Designing a minibinder against an ASCH domain-containing protein

The surface this binder covers combines a helix bearing small and hydrophobic side chains with a neighbouring loop of glycines and charged residues. It belongs to an ASCH domain-containing protein from Actinomycetes. Every structure and binding effect described here is computed rather than measured.

Target sequence: MWPRIGALRTLALGTPGELRATLNTLVLAGVKTATAGRLAEYAEEGEELEQVGERLVLVDDNDALAGVVEITGVEVVRFGDVPWEFARAEGEGDRSIEEWRAGHSAYWARLGTPVDDDTPIVCLRLRLVSGGEGGVASGDLGT

Starting binder, 77 residues: VAADDDDDDEDEERYYARQMFEKRKRIFKQLREAFDAQEEELERGGASEEERRRLRRLRRAFEKQWRRFQSDPEFWQ

Computed backbone of the complex, before any changes:
């Protein structure tokens, strides 16, 4: 199960280190408004899909609050069917859907969880609710 | 004299590292442009002090990430 902070699930982007820091900054700057994950990870962790309106705590490498996001869309699609406009919303520097697929395929292969065109992918849309240290109101944590 | 089997693995790692390096340069360009645009918007829009402080903190964090990225010896392949 993924950790919680207060009543909210946490969102840990990418792998620890420079990748996570960069992805977090993209979200906090409003450039990244989408994120993709393998559906199988949800079963592996014993987690249900996120729901529209659900708030998540974006975390850094210390599991500390980096910001709060709200889920604005949830779809499960085949990896080969992820559309370019979703990949563009991820804001991760890809120039085409082909580049996005190649990069994500390589990423999951390096983690030991390779994907193919038929693999179900959870496509989350999200927006920043609040960001940064010490600025989070209690209402942003779902209390 | 031994065969040179390790060269293929190193070539693939260098290619991947270069692609990731170039992608990160694009990401940092996007972030810089986003910060510049948001700062200009705050100047026009009468933004609250809380919003101004948040943006300054985030921009400082970005600039720190950018300096670390530039100082990595592998960037300069």

The binder engages the target through two helices. Substitutions are always in the binder, and each design is compared with the parent, the best design so far.

1. Q: Gln65, in the binder's second helix, touches target Ala21 and hydrogen-bonds to Thr25. Should Q65Y go into the affinity-maturation round?

A: No; it is predicted to undermine binding, so the parent stays. Tyrosine reaches target Glu18, Ala21 and Leu141 but loses the hydrogen bond, which the added surface apparently cannot replace.

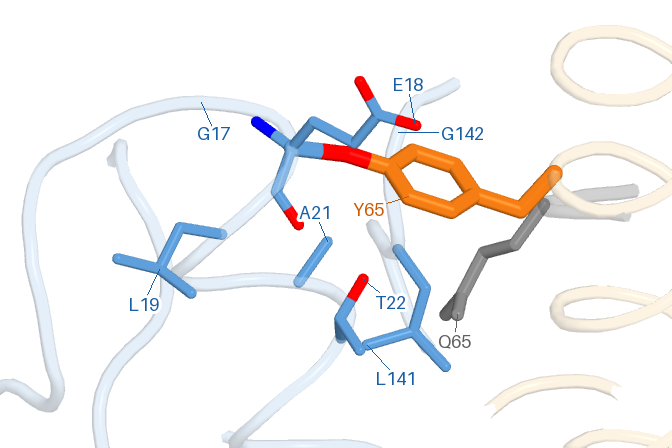
Q65Y near target Glu18, Ala21 and Leu141, with the old side chain gray, the new one orange and target residues blue. Throughout, dashed lines are the polar contacts of just the one model drawn; the text goes by what most predictions agree on, which may be fewer bonds.

2. Q: Gly45, in the binder's first helix, makes no lasting target contact. If G45I were adopted, would it be worth keeping?

A: Yes, predicted binding improves, and this becomes the parent. Isoleucine also stays clear of the target, so contacts do not explain the gain. Replacing a flexible glycine may steady the helix.

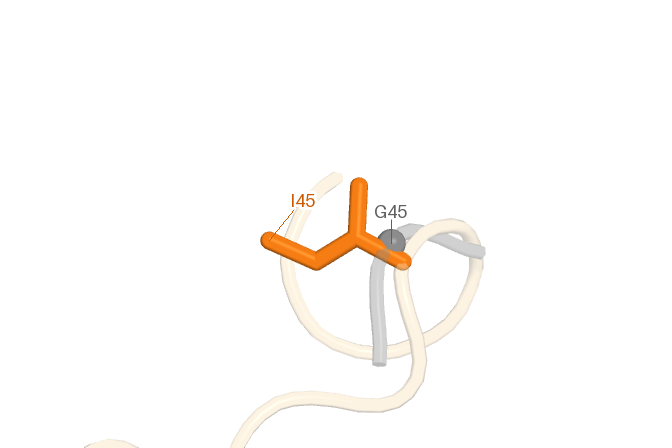
G45I, with no target residue close enough to draw.

3. Q: Arg54, in the binder's second helix, rests against target Gly131. Is R54F favourable or unfavourable for binding?

A: Unfavourable, as modelled, and the parent stays. The ring meets target Leu28, Gly131 and Gly132, but binder Leu58 loses Ala29 and binder Gln65 loses its bond to Thr25. In this parent, accommodating the ring may displace the helix.

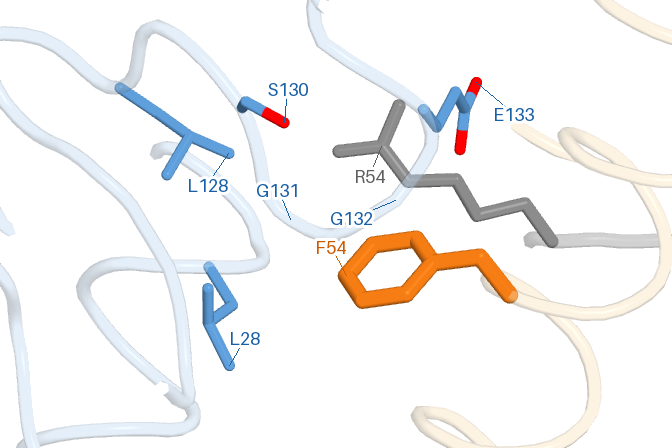
R54F near target Leu28, Gly131 and Gly132.

4. Q: Binder Gln30 grazes target Val31, Gly91 and Gly93, Gln38 hydrogen-bonds to the target's Ala29 backbone, and Arg68 forms a salt bridge with target Glu18. Does Q30R/Q38A/R68A weaken binding?

A: Yes, it is predicted to, and is dropped. The new arginine lies against target Val31, but neither alanine holds a contact, and binder Leu58 leaves Ala29. The lost polar links are plausible causes, though their effects cannot be separated.

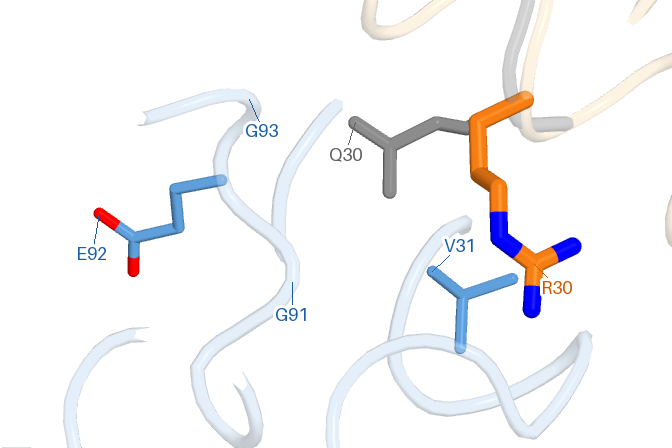
Q30R near target Val31, Gly91 and Gly93.

5. Q: Ile27, in the binder's first helix, nestles against target Thr22, Leu26 and Glu92. What happens to binding with I27M?

A: Predicted binding increases, giving a new parent. Methionine keeps the same partners, and binder Gln65 gains a hydrogen bond to target Thr22. A flexible, unbranched side chain may let the surfaces settle together more closely.

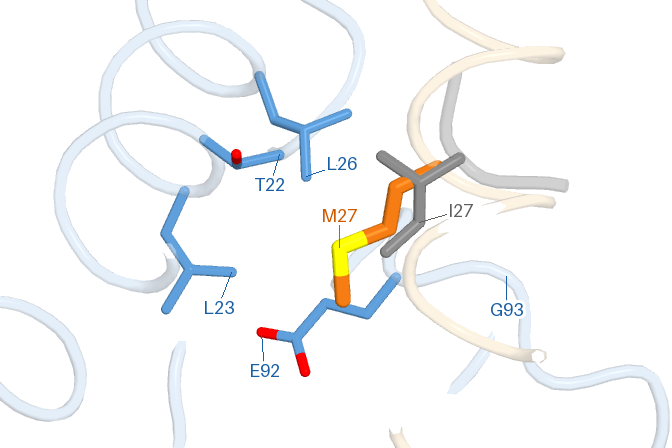
I27M near target Thr22, Leu26 and Glu92.

6. Q: Binder Arg26 hydrogen-bonds to the target's Gly93 backbone, lies beside Arg95 and forms a salt bridge with Glu99. Binder Leu31 contacts target Thr25 and Leu26, while binder Arg57 brushes Glu133. Should R26I/L31Q/R57T go into the maturation round?

A: No; predicted binding falls sharply, and the parent stays. The binder cannot be placed reliably, so its new contacts are unknown. Removing a charged anchor while making a hydrophobic contact polar could explain this.

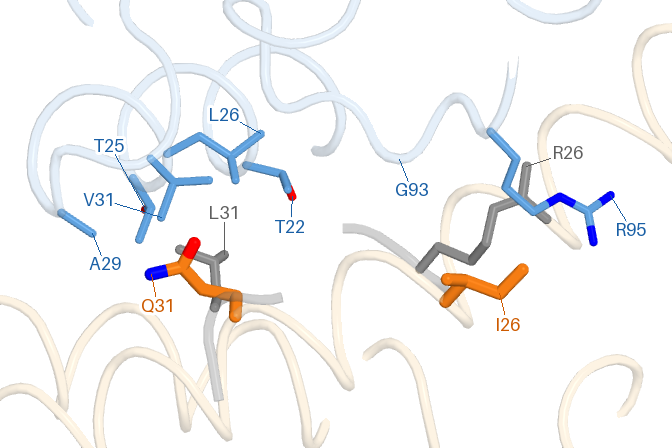
L31Q and R26I laid onto the parent's pose, near target Thr25, Leu26, Gly93 and Arg95.

7. Q: Binder Met27 contacts target Thr22, Leu26 and Glu92, and binder Phe28 skims Thr22. Would M27Y/F28T be worth keeping?

A: No, modelled binding declines steeply, so it is discarded. Tyrosine adds target Gly93, while threonine makes no stable contact. Binder Arg24 and Gln65 gain links to target Glu18, but binder Gln30, Leu58 and Gln65 lose contacts with Gly91, Ala29 and Ala21, respectively. Either the bulkier residue 27 or the smaller residue 28 could be shifting the fit.

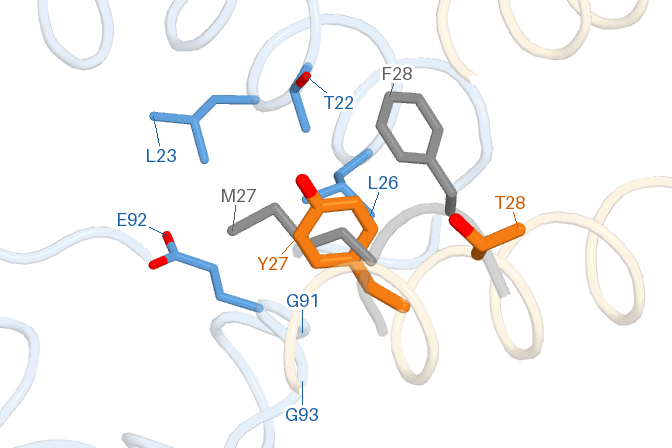
M27Y and F28T near target Thr22, Leu26, Glu92 and Gly93.

8. Q: Binder Arg26 holds target Gly93 and Glu99, while binder Phe28 and Arg57 lightly touch Thr22 and Glu133, respectively. Is R26Y/F28T/R57H favourable or unfavourable?

A: Strongly unfavourable in the prediction; the parent stays. No dependable binding arrangement emerges. Tyrosine cannot reproduce Arg26's salt bridge, but F28T and a change at 57 also featured in earlier large losses, so the cause remains open.

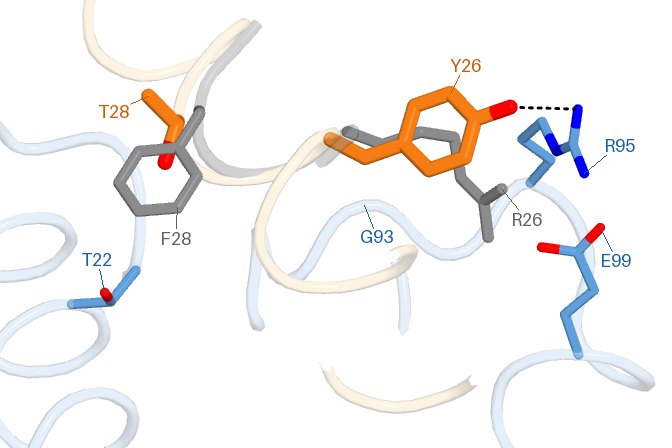
R26Y and F28T near target Thr22, Gly93, Arg95 and Glu99.

9. Q: In the binder's first helix, Ala34 grazes target Val31 and Phe35 leans on target Ala29; the terminal Gln77 has no regular partner. Does A34S/F35L/Q77M weaken binding?

A: No, it is predicted to strengthen it, and all three enter the parent. Serine brushes target Ala29 and Val31, leucine only brushes Ala29, and methionine stays free. Binder Gln30 and Gln65 actually lose interactions, so the contacts do not account for the improvement.

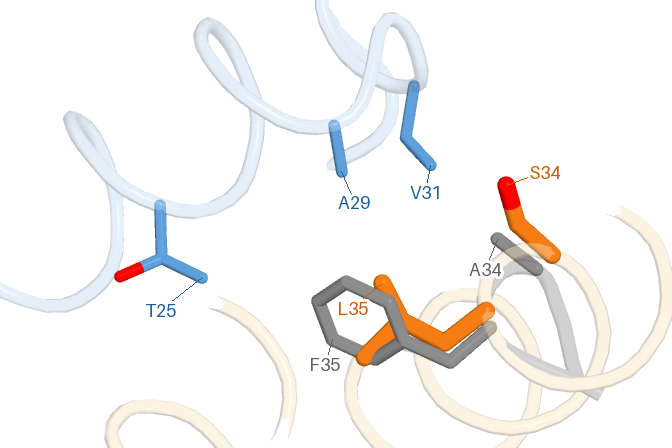
F35L and A34S near target Ala29 and Val31.

10. Q: Binder Lys23 lies along target Glu92, Gly93 and Asp94, forming a salt bridge with Asp94. Binder Lys29 and Ser71 have no steady partners. What happens with K23R/K29A/S71E?

A: Predicted binding stays about level, and the parent is retained. Arginine bridges to both Glu92 and Asp94, the other two positions remain free, and binder Trp76 gains target Leu19 and Thr22. Either positive side chain seems to suit this acidic loop.

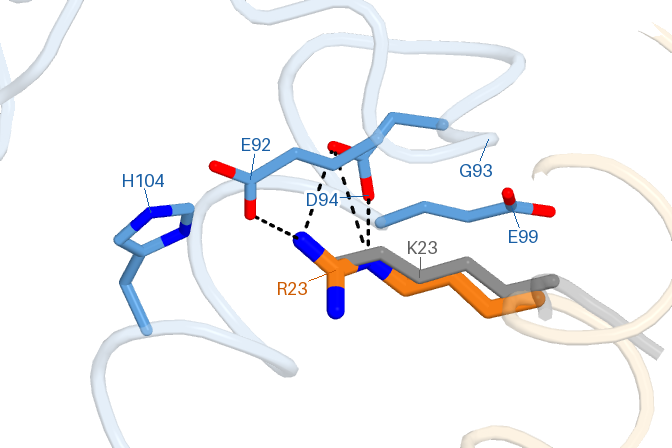
K23R near target Glu92, Gly93 and Asp94.

11. Q: Binder Gln30 skims target Gly91 and Gly93, and binder Leu35 skims Ala29. Should Q30K/L35N go into the maturation round?

A: No; it seems to undermine predicted binding and is dropped. Lysine contacts target Val31, Gly91 and Gly93, while asparagine loses Ala29. Binder Lys23 gives up Gly93 but bridges to Glu92, and binder Tyr16 and Gln65 gain contacts. Asparagine's poor helix-forming tendency might contribute, although neither substitution is isolated.

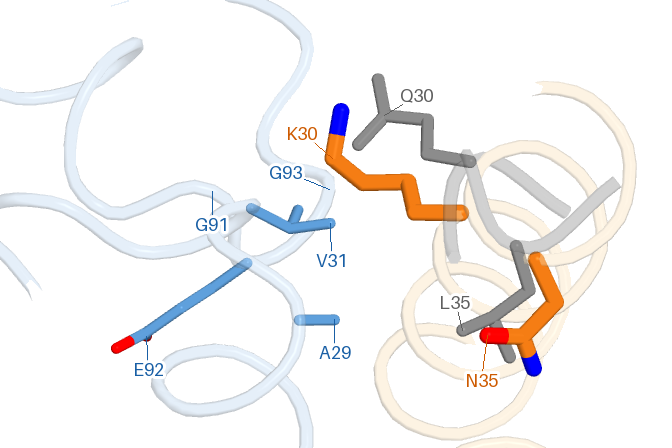
Q30K and L35N near target Ala29, Val31, Gly91 and Gly93.

12. Q: Binder Gln30 grazes target Gly91 and Gly93, and binder Leu31 sits against Thr25 and Leu26. Would Q30E/L31V be worth keeping?

A: No, computed binding drops greatly, and the parent stays. Glutamate just reaches target Val31, and binder Ser34 gains a hydrogen bond to the Ala29 backbone. Valine keeps target Leu26 but loses Thr25, suggesting it is too short, though the added charge could also matter.

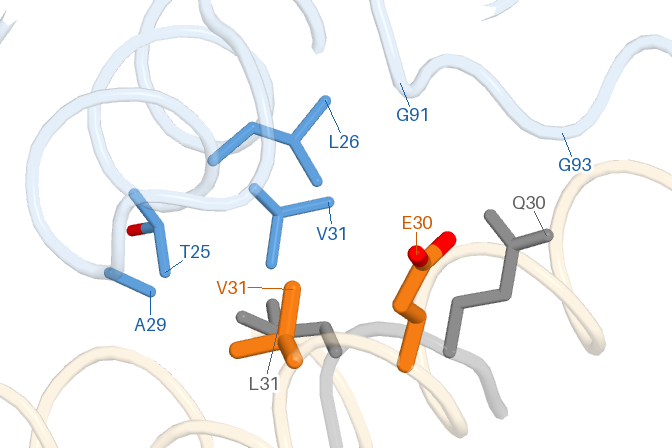
L31V and Q30E near target Thr25, Leu26 and Val31.

13. Q: Binder Gln30 has only glancing contact with target Gly91 and Gly93. Is Q30E alone favourable or unfavourable?

A: Neither; it looks neutral in the prediction, so the parent stays. Glutamate holds no contact, and binder Trp76 gains target Glu18 and Leu19. This points to L31V as the main cause of the preceding loss.

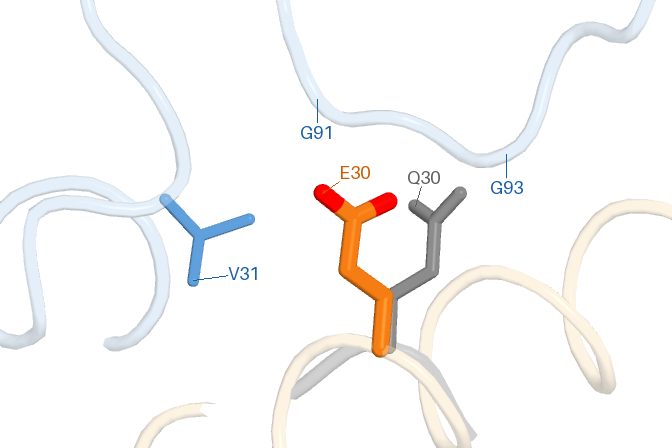
Q30E near target Val31, Gly91 and Gly93.

14. Q: Binder Arg54 now hydrogen-bonds to the target's Leu28 backbone, and Phe75, in the binder's tail, has no stable contact. Does R54F/F75D weaken binding?

A: No, predicted binding strengthens, and this becomes the parent. Phe54 meets target Leu28, Leu128 and Gly131. Binder Asp75 touches Glu18, while binder Trp76 contacts Glu18 and Leu19 and hydrogen-bonds to Thr22. R54F alone hurt an earlier parent, so the gain may come from the repositioned tail or from a ring that fits better in this background.

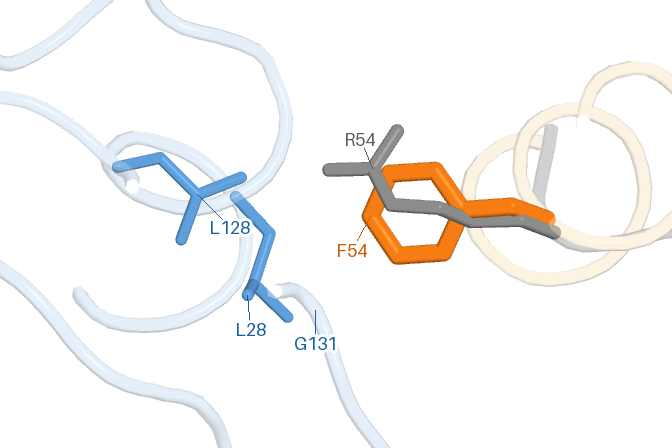
R54F near target Leu28, Leu128 and Gly131.

15. Q: Binder Gln19 brushes target Glu99, binder Ser34 brushes Ala29 and Val31, and binder Arg68 forms a salt bridge with Glu18. What happens with Q19V/S34D/R68E?

A: Predicted binding decreases, and the parent stays. Valine still grazes Glu99 and aspartate rests on Val31, but binder Glu68 now faces the like charge of target Glu18. Binder Asp75, Trp76 and Met77 each lose an interaction, so repulsion may be unsettling the tail.

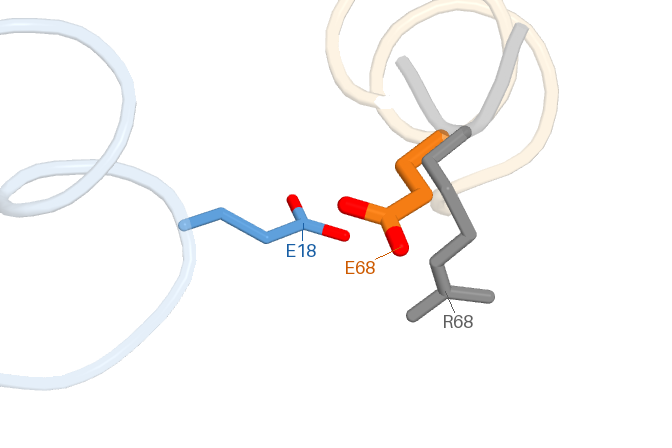
R68E beside target Glu18.

16. Q: Binder Lys23 and Arg68 form salt bridges with target Asp94 and Glu18, respectively, and binder Phe54 covers Leu28, Leu128 and Gly131. Should K23H/F54A/R68L go into the maturation round?

A: No; it is predicted to undermine binding severely and is dropped. Histidine still touches target Gly93 and Asp94, alanine loses contact, and leucine scarcely reaches Glu18. The salt bridges and ring contacts vanish together, probably sharing responsibility.

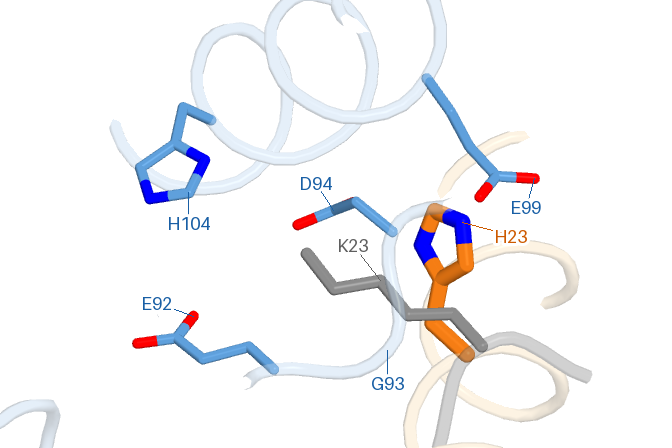
K23H near target Glu92, Gly93 and Asp94.

The best is design 14, which carries I27M/A34S/F35L/G45I/R54F/F75D/Q77M. Its predicted binding is far better than the starting binder's, and its interface is modelled with confidence.

Final binder: VAADDDDDDEDEERYYARQMFEKRKRMFKQLRESLDAQEEELERIGASEEERRFLRRLRRAFEKQWRRFQSDPEDWM

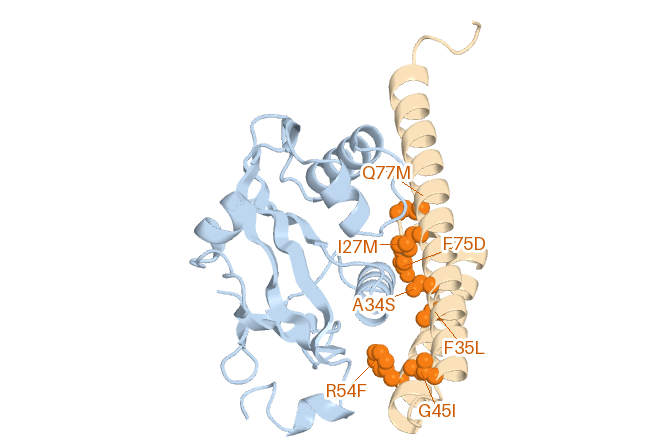
The whole final complex, with the target pale blue, the binder pale orange and side chains that differ from the start as orange spheres.

What does this target want from a binder? The predictions favor a hydrophobic centre over target Thr22, Thr25 and Leu26, with flexible methionine at binder position 27, phenylalanine at 28 and leucine at 31. Binder Leu58 and, in the final context, Phe54 cover target Leu28.

Around that centre, they favor positive side chains facing the target's acids: lysine or arginine at binder position 23 for Asp94, and arginine at 26 for Glu99 and at 68 for Glu18. This evidence comes from combined substitutions. Binder Gln65 supplies hydrogen bonds around target Thr25, while binder Gln38 and Arg57 bond to the backbone at Ala29 and Gly131. The binder's tail lays Trp76 against target Glu18, Leu19 and Thr22.

The predictions argue against shortening Leu31 and against tyrosine at 65. Less certainly, they disfavor a polar residue at 31, tyrosine at 27, threonine at 28 and removing or reversing the positive anchors. Extra contacts alone do not ensure better predicted binding, and a position away from the target, such as 45, can still matter.